# Side-chain changes in a helical minibinder against an Hcp1 family protein

The starting design is a 94-residue minibinder that lays two helices against a type VI secretion system effector of the Hcp1 family. All structures here are computer models, and every effect on binding is predicted from them rather than measured.

Target sequence: MAQDTFIKINGCDGESQDASHLNEIDVIGWRWKISQDSTMMAGSGGGAGKASVSDLEFTHKLDRASPNLAKYCFTGKHVDQVKLTVRKAGGMPFEYLKITMYDVIITQVEPIGGGDECHEDVHLSFSTMKHEYFVQNALGGSGGAVTATLYIKNNTTN

Starting binder sequence: SEEELEARQELQAFAVFLADFRKFLEKIAEELGDEKEVEKFKEETRDELEEVFDVYIEAAEKNSLKLYKKARKKRKKFRVKVVKEYNKRLRENQ

Backbone model:
Amino acid sequence: MAQDTFIKINGCDGESQDASHLNEIDVIGWRWKISQDSTMMAGSGGGAGKASVSDLEFTHKLDRASPNLAKYCFTGKHVDQVKLTVRKAGGMPFEYLKITMYDVIITQVEPIGGGDECHEDVHLSFSTMKHEYFVQNALGGSGGAVTATLYIKNNTTN
Amino acid sequence: SEEELEARQELQAFAVFLADFRKFLEKIAEELGDEKEVEKFKEETRDELEEVFDVYIEAAEKNSLKLYKKARKKRKKFRVKVVKEYNKRLRENQ
Repeated sequence: MAQDTFIKINGCDGESQDASHLNEIDVIGWRWKISQDSTMMAGSGGGAGKASVSDLEFTHKLDRASPNLAKYCFTGKHVDQVKLTVRKAGGMPFEYLKITMYDVIITQVEPIGGGDECHEDVHLSFSTMKHEYFVQNALGGSGGAVTATLYIKNNTTN
Repeated sequence: SEEELEARQELQAFAVFLADFRKFLEKIAEELGDEKEVEKFKEETRDELEEVFDVYIEAAEKNSLKLYKKARKKRKKFRVKVVKEYNKRLRENQ
């Protein structure tokens, strides 16, 4: 499925020309993982193992945002909000995933060669994540969202 | 445009510069074997490195080749300082 992915990092404008995501960073790929230690005695609902959450990682082509990303990483600057948007491309575009991160630190910026152009891998650590998944056509057009908010530093959810 | 291509090349040079600086830090760590000396080197160069970042940030925000060329001059001066400090520490460690 063809799709467009954008990430908006406050203070780090990219080069997107998209009408709805102007000056955001065009994302080539991204990855995020959440895992849970499990116990054999699953009857301990309130005492379940500790959840483990990775940084959000994304790759983009070297662009206007790159010097800001590098400085923010070098100085450990806190960014109040970062939003990743994934949109189904084509004749009927639909934004089906939005991930909003709060109190963000850029923990890694790594330029990567090995092709015709320079890319960067960027890692984001955050205290809170809002995960919104949107359904199209199942409800006759605009569907509702399935929303989860994770409080990573407190290891809690809503 | 030709100016846009030149600006992109300056941005690529910035990325290479960052990779090279990381390599210098790794070599200093290997040669000195002392985390305290590596941290001292980082602190001694921090303000000048941030100035390099600041000019590249402005150049990129304004898409200004003139500012990219200013940033290149600052980057090159910083690189000379880094090489000088690295060579100094190598001699002292022998």

On binder helix 1, Leu11, Gln12, Phe14 and Ala15 cover a largely nonpolar target surface that includes Leu62, Pro67, Ala70 and Pro111. Binder helix 2 follows the target from Arg64 to Thr75, passing over Pro67 and Phe74. Salt bridges join binder Arg8 to target Glu15 and binder Asp54 to target Lys71. Each variant is built on the current lead, the best design so far, and compared with it.

## A60L

Binder Ala60, on helix 2, rests against target Arg64 and Pro67. Replacing it with leucine is predicted to impair binding severely. The variant cannot be placed reliably on the target, which suggests that there is too little room here for a large, branched side chain.

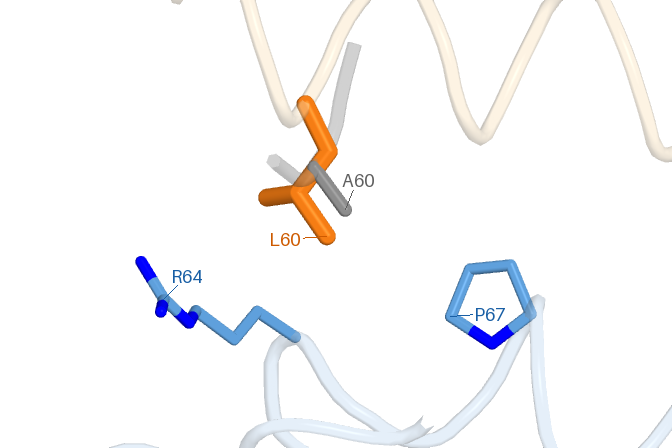
A60L beside target Arg64 and Pro67, with the old side chain in gray, the new one in orange and target residues in blue. Only one of the repeated predictions is pictured each time, with dashes for its possible hydrogen bonds; the discussion ignores those that don't recur across predictions.

## F14L/F53A/I57E

Binder Phe14 touches target Pro67 and Ala70, Phe53 touches target Lys71 and Phe74, and Ile57 lies across target Pro67, Asn68 and Lys71. Together, the changes are predicted to be very harmful. No dependable binding arrangement emerges. Shrinking two aromatic residues while adding a charge probably erodes the hydrophobic interface, although no single change can be blamed.

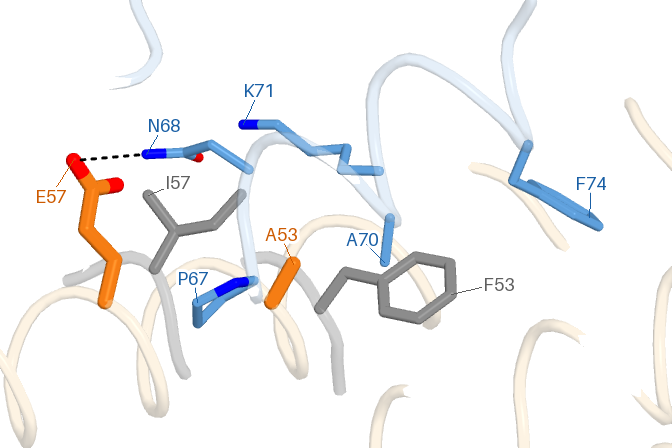
I57E and F53A near target Pro67, Asn68, Lys71 and Phe74.

## Y56H/I57L/E61R

On binder helix 2, Tyr56 and Ile57 both meet target Pro67, while Glu61 hydrogen-bonds to target Asn68. This variant is predicted to impair binding greatly. Its position on the target is uncertain, so a poorer fit around the proline is only one possible explanation.

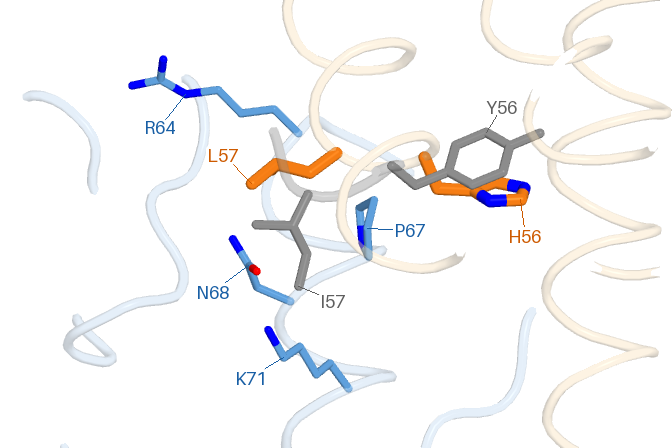
I57L and Y56H with target Arg64, Pro67, Asn68 and Lys71.

## L11R/E50H/E61Q

Binder Leu11 sits against target Leu62, Asp63 and Pro67, Glu50 against target Phe74 and Thr75, and Glu61 bonds to target Asn68. The combination is predicted to be strongly harmful, and it yields no trustworthy complex. Forcing a charged arginine into the leucine's place may be costly, though the other changes could contribute.

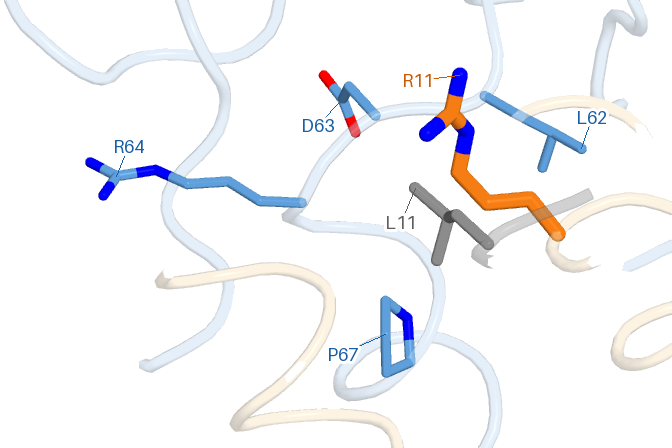
L11R among target Leu62, Asp63, Arg64 and Pro67.

## A19M

Binder Ala19, on helix 1, makes no consistent contact with the target. Methionine here is predicted to improve binding, and the variant becomes the current lead. The new side chain reaches target Pro111. Its length and flexibility probably let it cover a nonpolar ring that lies beyond the reach of alanine.

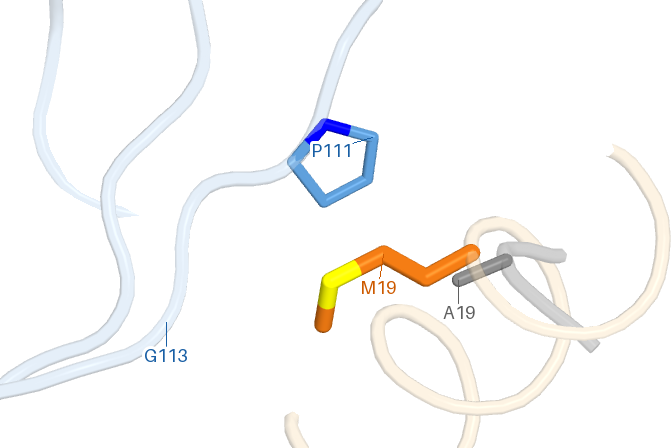
A19M next to target Pro111 and Gly113.

## R8N/D54W/E61Y

Binder Arg8 and Asp54 form the salt bridges to target Glu15 and Lys71, whereas binder Glu61 now only grazes target Arg64 and Asn68. Changing all three is predicted to impair binding sharply. The binder finds no convincing placement, plausibly because neutral asparagine and tryptophan cannot maintain the charge pairs.

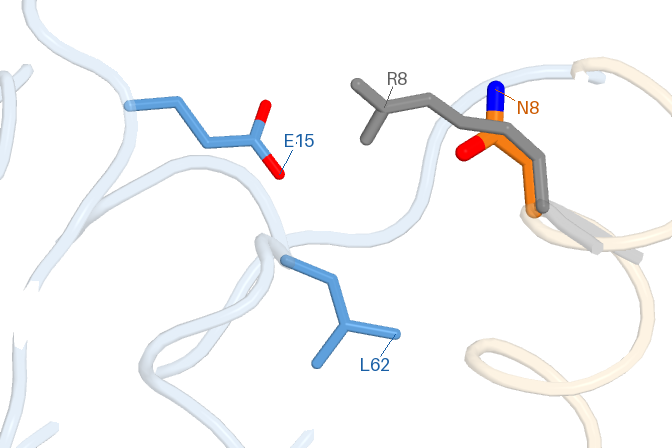
R8N with target Glu15 and Leu62.

## R46K/L49E/A60G

Binder Arg46 and Leu49 lean on target Phe74, and binder Ala60 meets target Arg64 and Pro67. These changes are predicted to be harmful. Binder Lys46 and Glu49 still reach the phenylalanine, but Gly60 loses target Pro67 and only brushes Arg64. The cost may come from the missing methyl group, from glycine's weak helix preference, or from a carboxylate beside an aromatic ring.

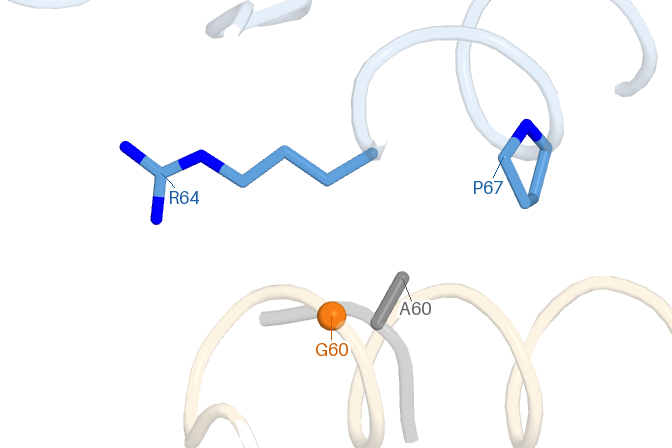
A60G facing target Arg64 and Pro67.

## F14Y/M19W/L49I

In the current lead, Phe14 contacts target Pro67 and Ala70, Met19 contacts target Pro111, and Leu49 contacts target Phe74. The set is predicted to be very harmful. Most contacts survive, although binder Tyr14 leaves target Ala70, which binder Phe53 picks up, and binder Phe21 replaces Glu50 at target Phe74. The altered shapes may shift how the helices sit, but the contacts do not explain so large an effect.

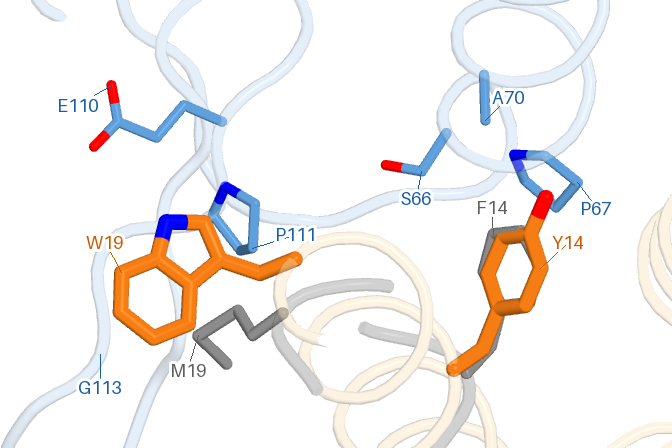
F14Y and M19W near target Ser66, Pro67, Ala70 and Pro111.

## Y56F

Binder Tyr56 lies against target Pro67, and phenylalanine removes only its hydroxyl. This is predicted to impair binding severely. The ring still meets the proline. Elsewhere, binder Gln12 moves from target Leu62 to Cys118, binder Phe53 gains target Ala70, and binder Glu50 loses target Phe74. The hydroxyl appears to matter, but no modelled contact shows why.

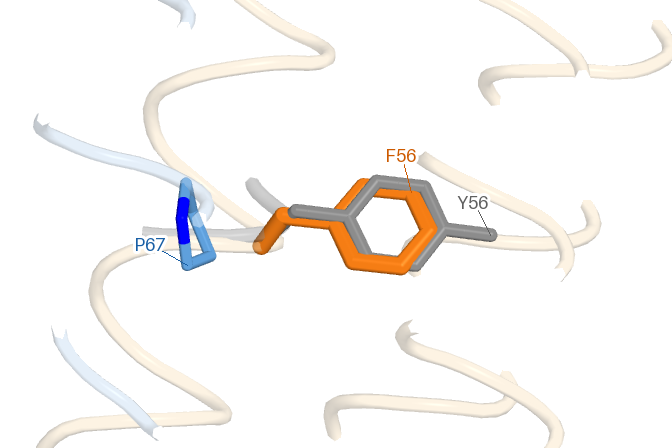
Y56F beside target Pro67.

## A15F/F53M/Y56M

Binder Ala15 faces target Leu62 and Pro111, Phe53 faces target Lys71 and Phe74, and Tyr56 faces target Pro67. The variant is predicted to be highly harmful. Both methionines keep the old partners, binder Phe15 adds target Ser66, Val109 and Glu120, and binder Gln12 gains target Cys118. More contact need not mean a better fit: the new ring may crowd the site, or the loss of binder Tyr56 may dominate.

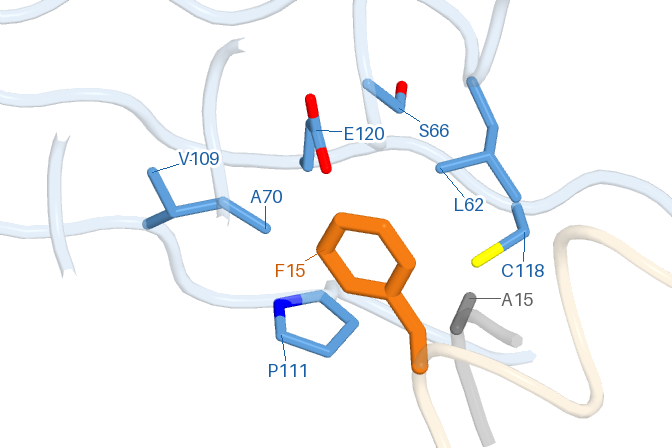
A15F among target Leu62, Ser66, Val109, Pro111 and Glu120.

## L11K/A15Q/A60V

Binder Leu11 and Ala15 share target Leu62, while Leu11 and Ala60 share target Pro67. Altering them together is predicted to impair binding greatly. No reliable complex is obtained. Polar groups on a nonpolar patch and extra bulk at binder position 60 are both plausible causes.

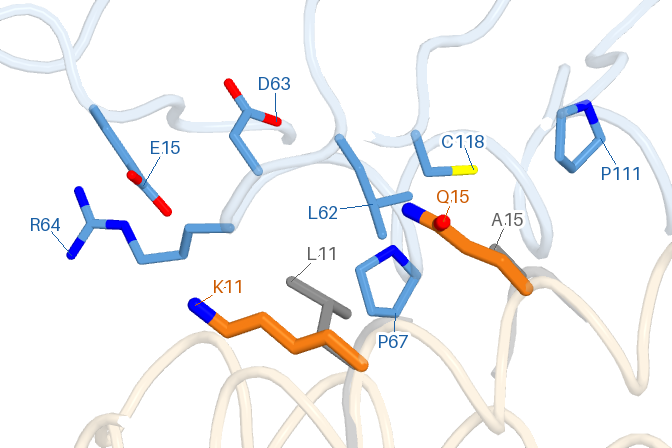
A15Q and L11K, overlaid on the earlier design's pose, with target Leu62, Asp63, Pro67 and Pro111.

## A15G/R22N/E26K

Along binder helix 1, Ala15 contacts target Leu62 and Pro111, Arg22 skims target Glu110, and Glu26 has no regular partner. The combination is predicted to be helpful and becomes the current lead.

Binder Gly15 keeps only faint contact with the alanine's partners, Asn22 lightly touches target Val109 and Pro111, and Lys26 stays unengaged. Binder Gln12 leaves target Leu62 for Glu117 and a hydrogen bond to the Cys118 backbone, while binder Met19 gains target Ile112. Smaller side chains may let the helix settle differently against the target's strands, though their separate contributions are unknown.

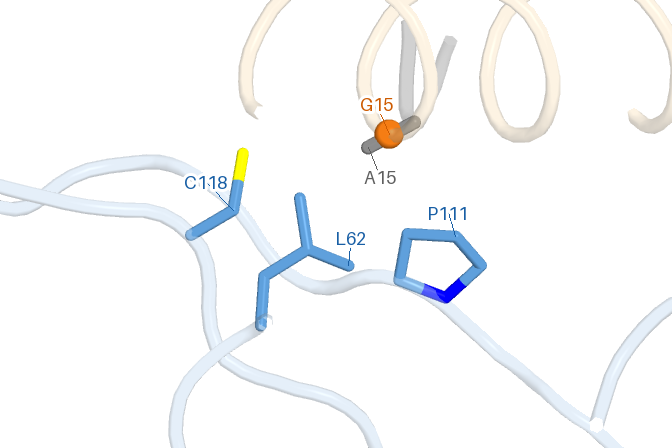
A15G with target Leu62, Pro111 and Cys118.

## M19F/L49K/F53A

Binder Met19 now spans target Pro111, Ile112 and Gly113, Leu49 meets target Phe74, and Phe53 covers target Ala70, Lys71 and Phe74. These changes are predicted to be severely harmful. The binding geometry becomes uncertain, perhaps because helix 2 loses hydrophobic surface or because a rigid ring fits position 19 less well than methionine.

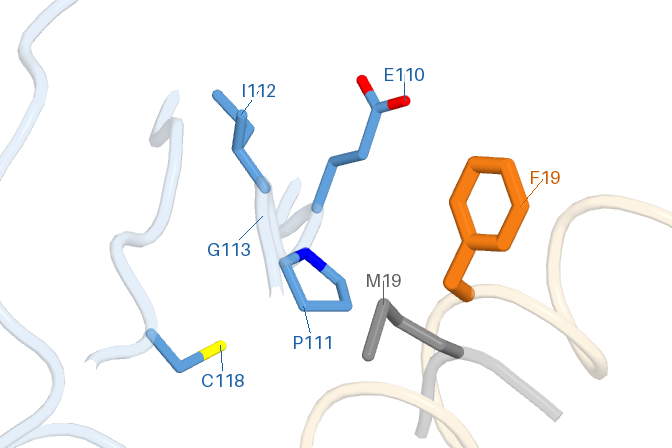
M19F near target Glu110, Pro111, Ile112 and Gly113.

## I57Y

Binder Ile57 nestles among target Pro67, Asn68 and Lys71. Tyrosine in its place is predicted to impair binding. It retains only target Asn68, and binder Phe14 loses target Ala70. The long, flat ring seems unable to fill the space as compact isoleucine does.

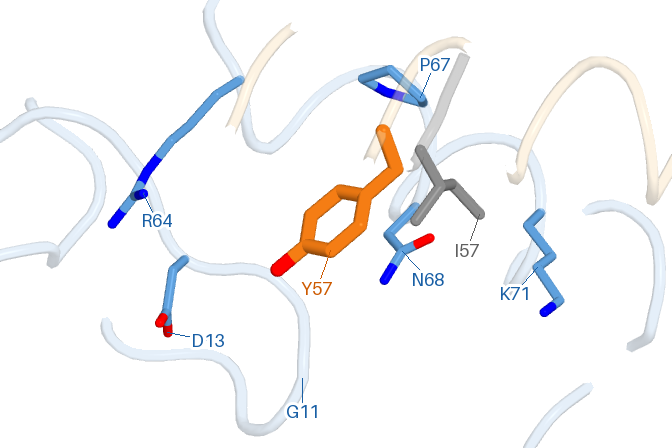
I57Y with target Arg64, Pro67, Asn68 and Lys71.

## F24M/T45I/F53L

Binder Phe24 and Thr45 have no lasting target contacts, while Phe53 lies on target Ala70, Lys71 and Phe74. This variant is predicted to improve binding and takes over as the current lead.

Binder Leu53 keeps target Ala70 and Lys71 but releases Phe74, and binder Met24 and Ile45 gain no steady partners. Binder Leu18 replaces Phe14 at target Ala70, Asn22 hydrogen-bonds to the backbone of target Val109, and binder Met19 loses target Gly113. Leucine, smaller yet still hydrophobic, may allow a better fit, although the other changes could act through the binder's own packing.

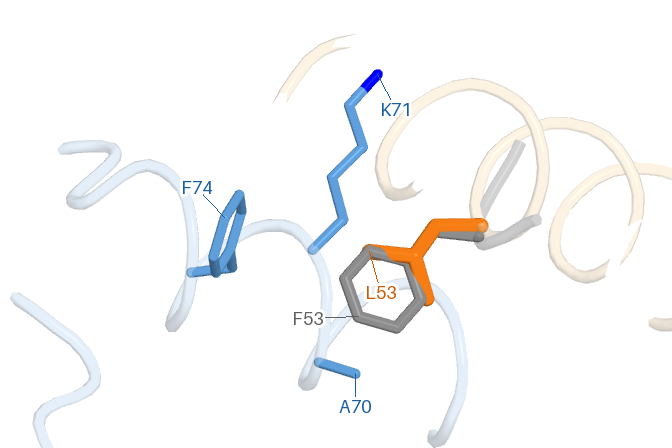
F53L beside target Ala70, Lys71 and Phe74.

## Q12I/E50N/A60K

Binder Gln12 bonds to the backbone of target Cys118, Glu50 rests on target Phe74 and Thr75, and Ala60 adjoins target Arg64 and Pro67. The changes are predicted to be very harmful, leaving no credible docked structure. Isoleucine cannot supply the side-chain hydrogen bond, and lysine brings bulk and positive charge next to the target arginine, so either might contribute.

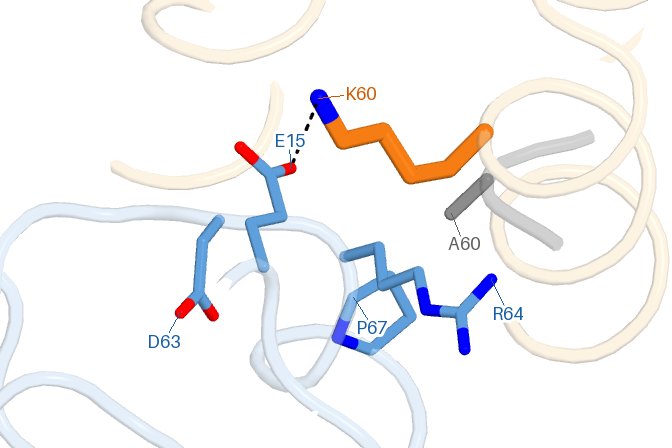
A60K near target Glu15, Asp63, Arg64 and Pro67.

## The final design: A15G/A19M/R22N/F24M/E26K/T45I/F53L

The best design combines A19M, A15G/R22N/E26K and F24M/T45I/F53L. Together these changes are predicted to improve binding greatly over the start, and the interface is modelled with confidence.

Final binder sequence: SEEELEARQELQAFGVFLMDFNKMLKKIAEELGDEKEVEKFKEEIRDELEEVLDVYIEAAEKNSLKLYKKARKKRKKFRVKVVKEYNKRLRENQ

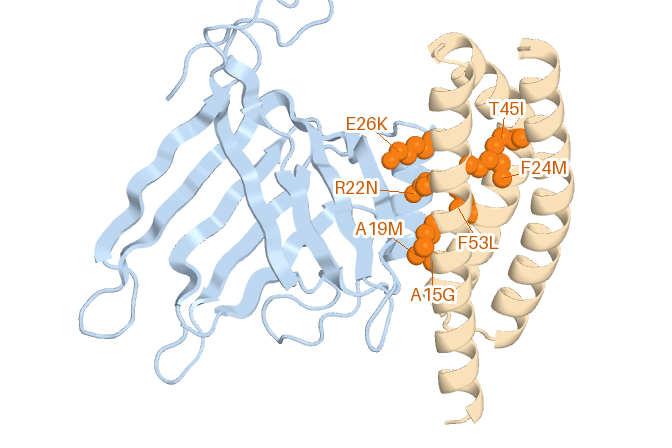
The final complex, with the target in pale blue, the binder in pale orange and side chains that differ from the start as orange spheres.

The predictions favor a closely fitted, mostly hydrophobic cover over target Pro67, made by binder Leu11, Phe14, Tyr56, Ile57 and Ala60. Single changes give the firmest guidance: tyrosine is preferred to phenylalanine at 56, isoleucine to tyrosine at 57, and alanine to leucine at 60. They also favor methionine at 19, long enough to reach target Pro111.

The remaining preferences rest on combined changes and modelled contacts, and are less certain. The favored binder has glycine at 15, leucines at 18 and 53 over target Ala70, and Lys42, Arg46, Leu49 and Glu50 around target Phe74. Binder Arg8 and Asp54 complement the charges of target Glu15 and Lys71, while the amides of binder Gln12 and Asn22 bond to the target backbone. The predictions argue against removing these polar anchors, putting charges at binder positions 11, 49 or 57, cutting 53 down to alanine, placing aromatic rings at 19, or adding bulk at 15 or 60.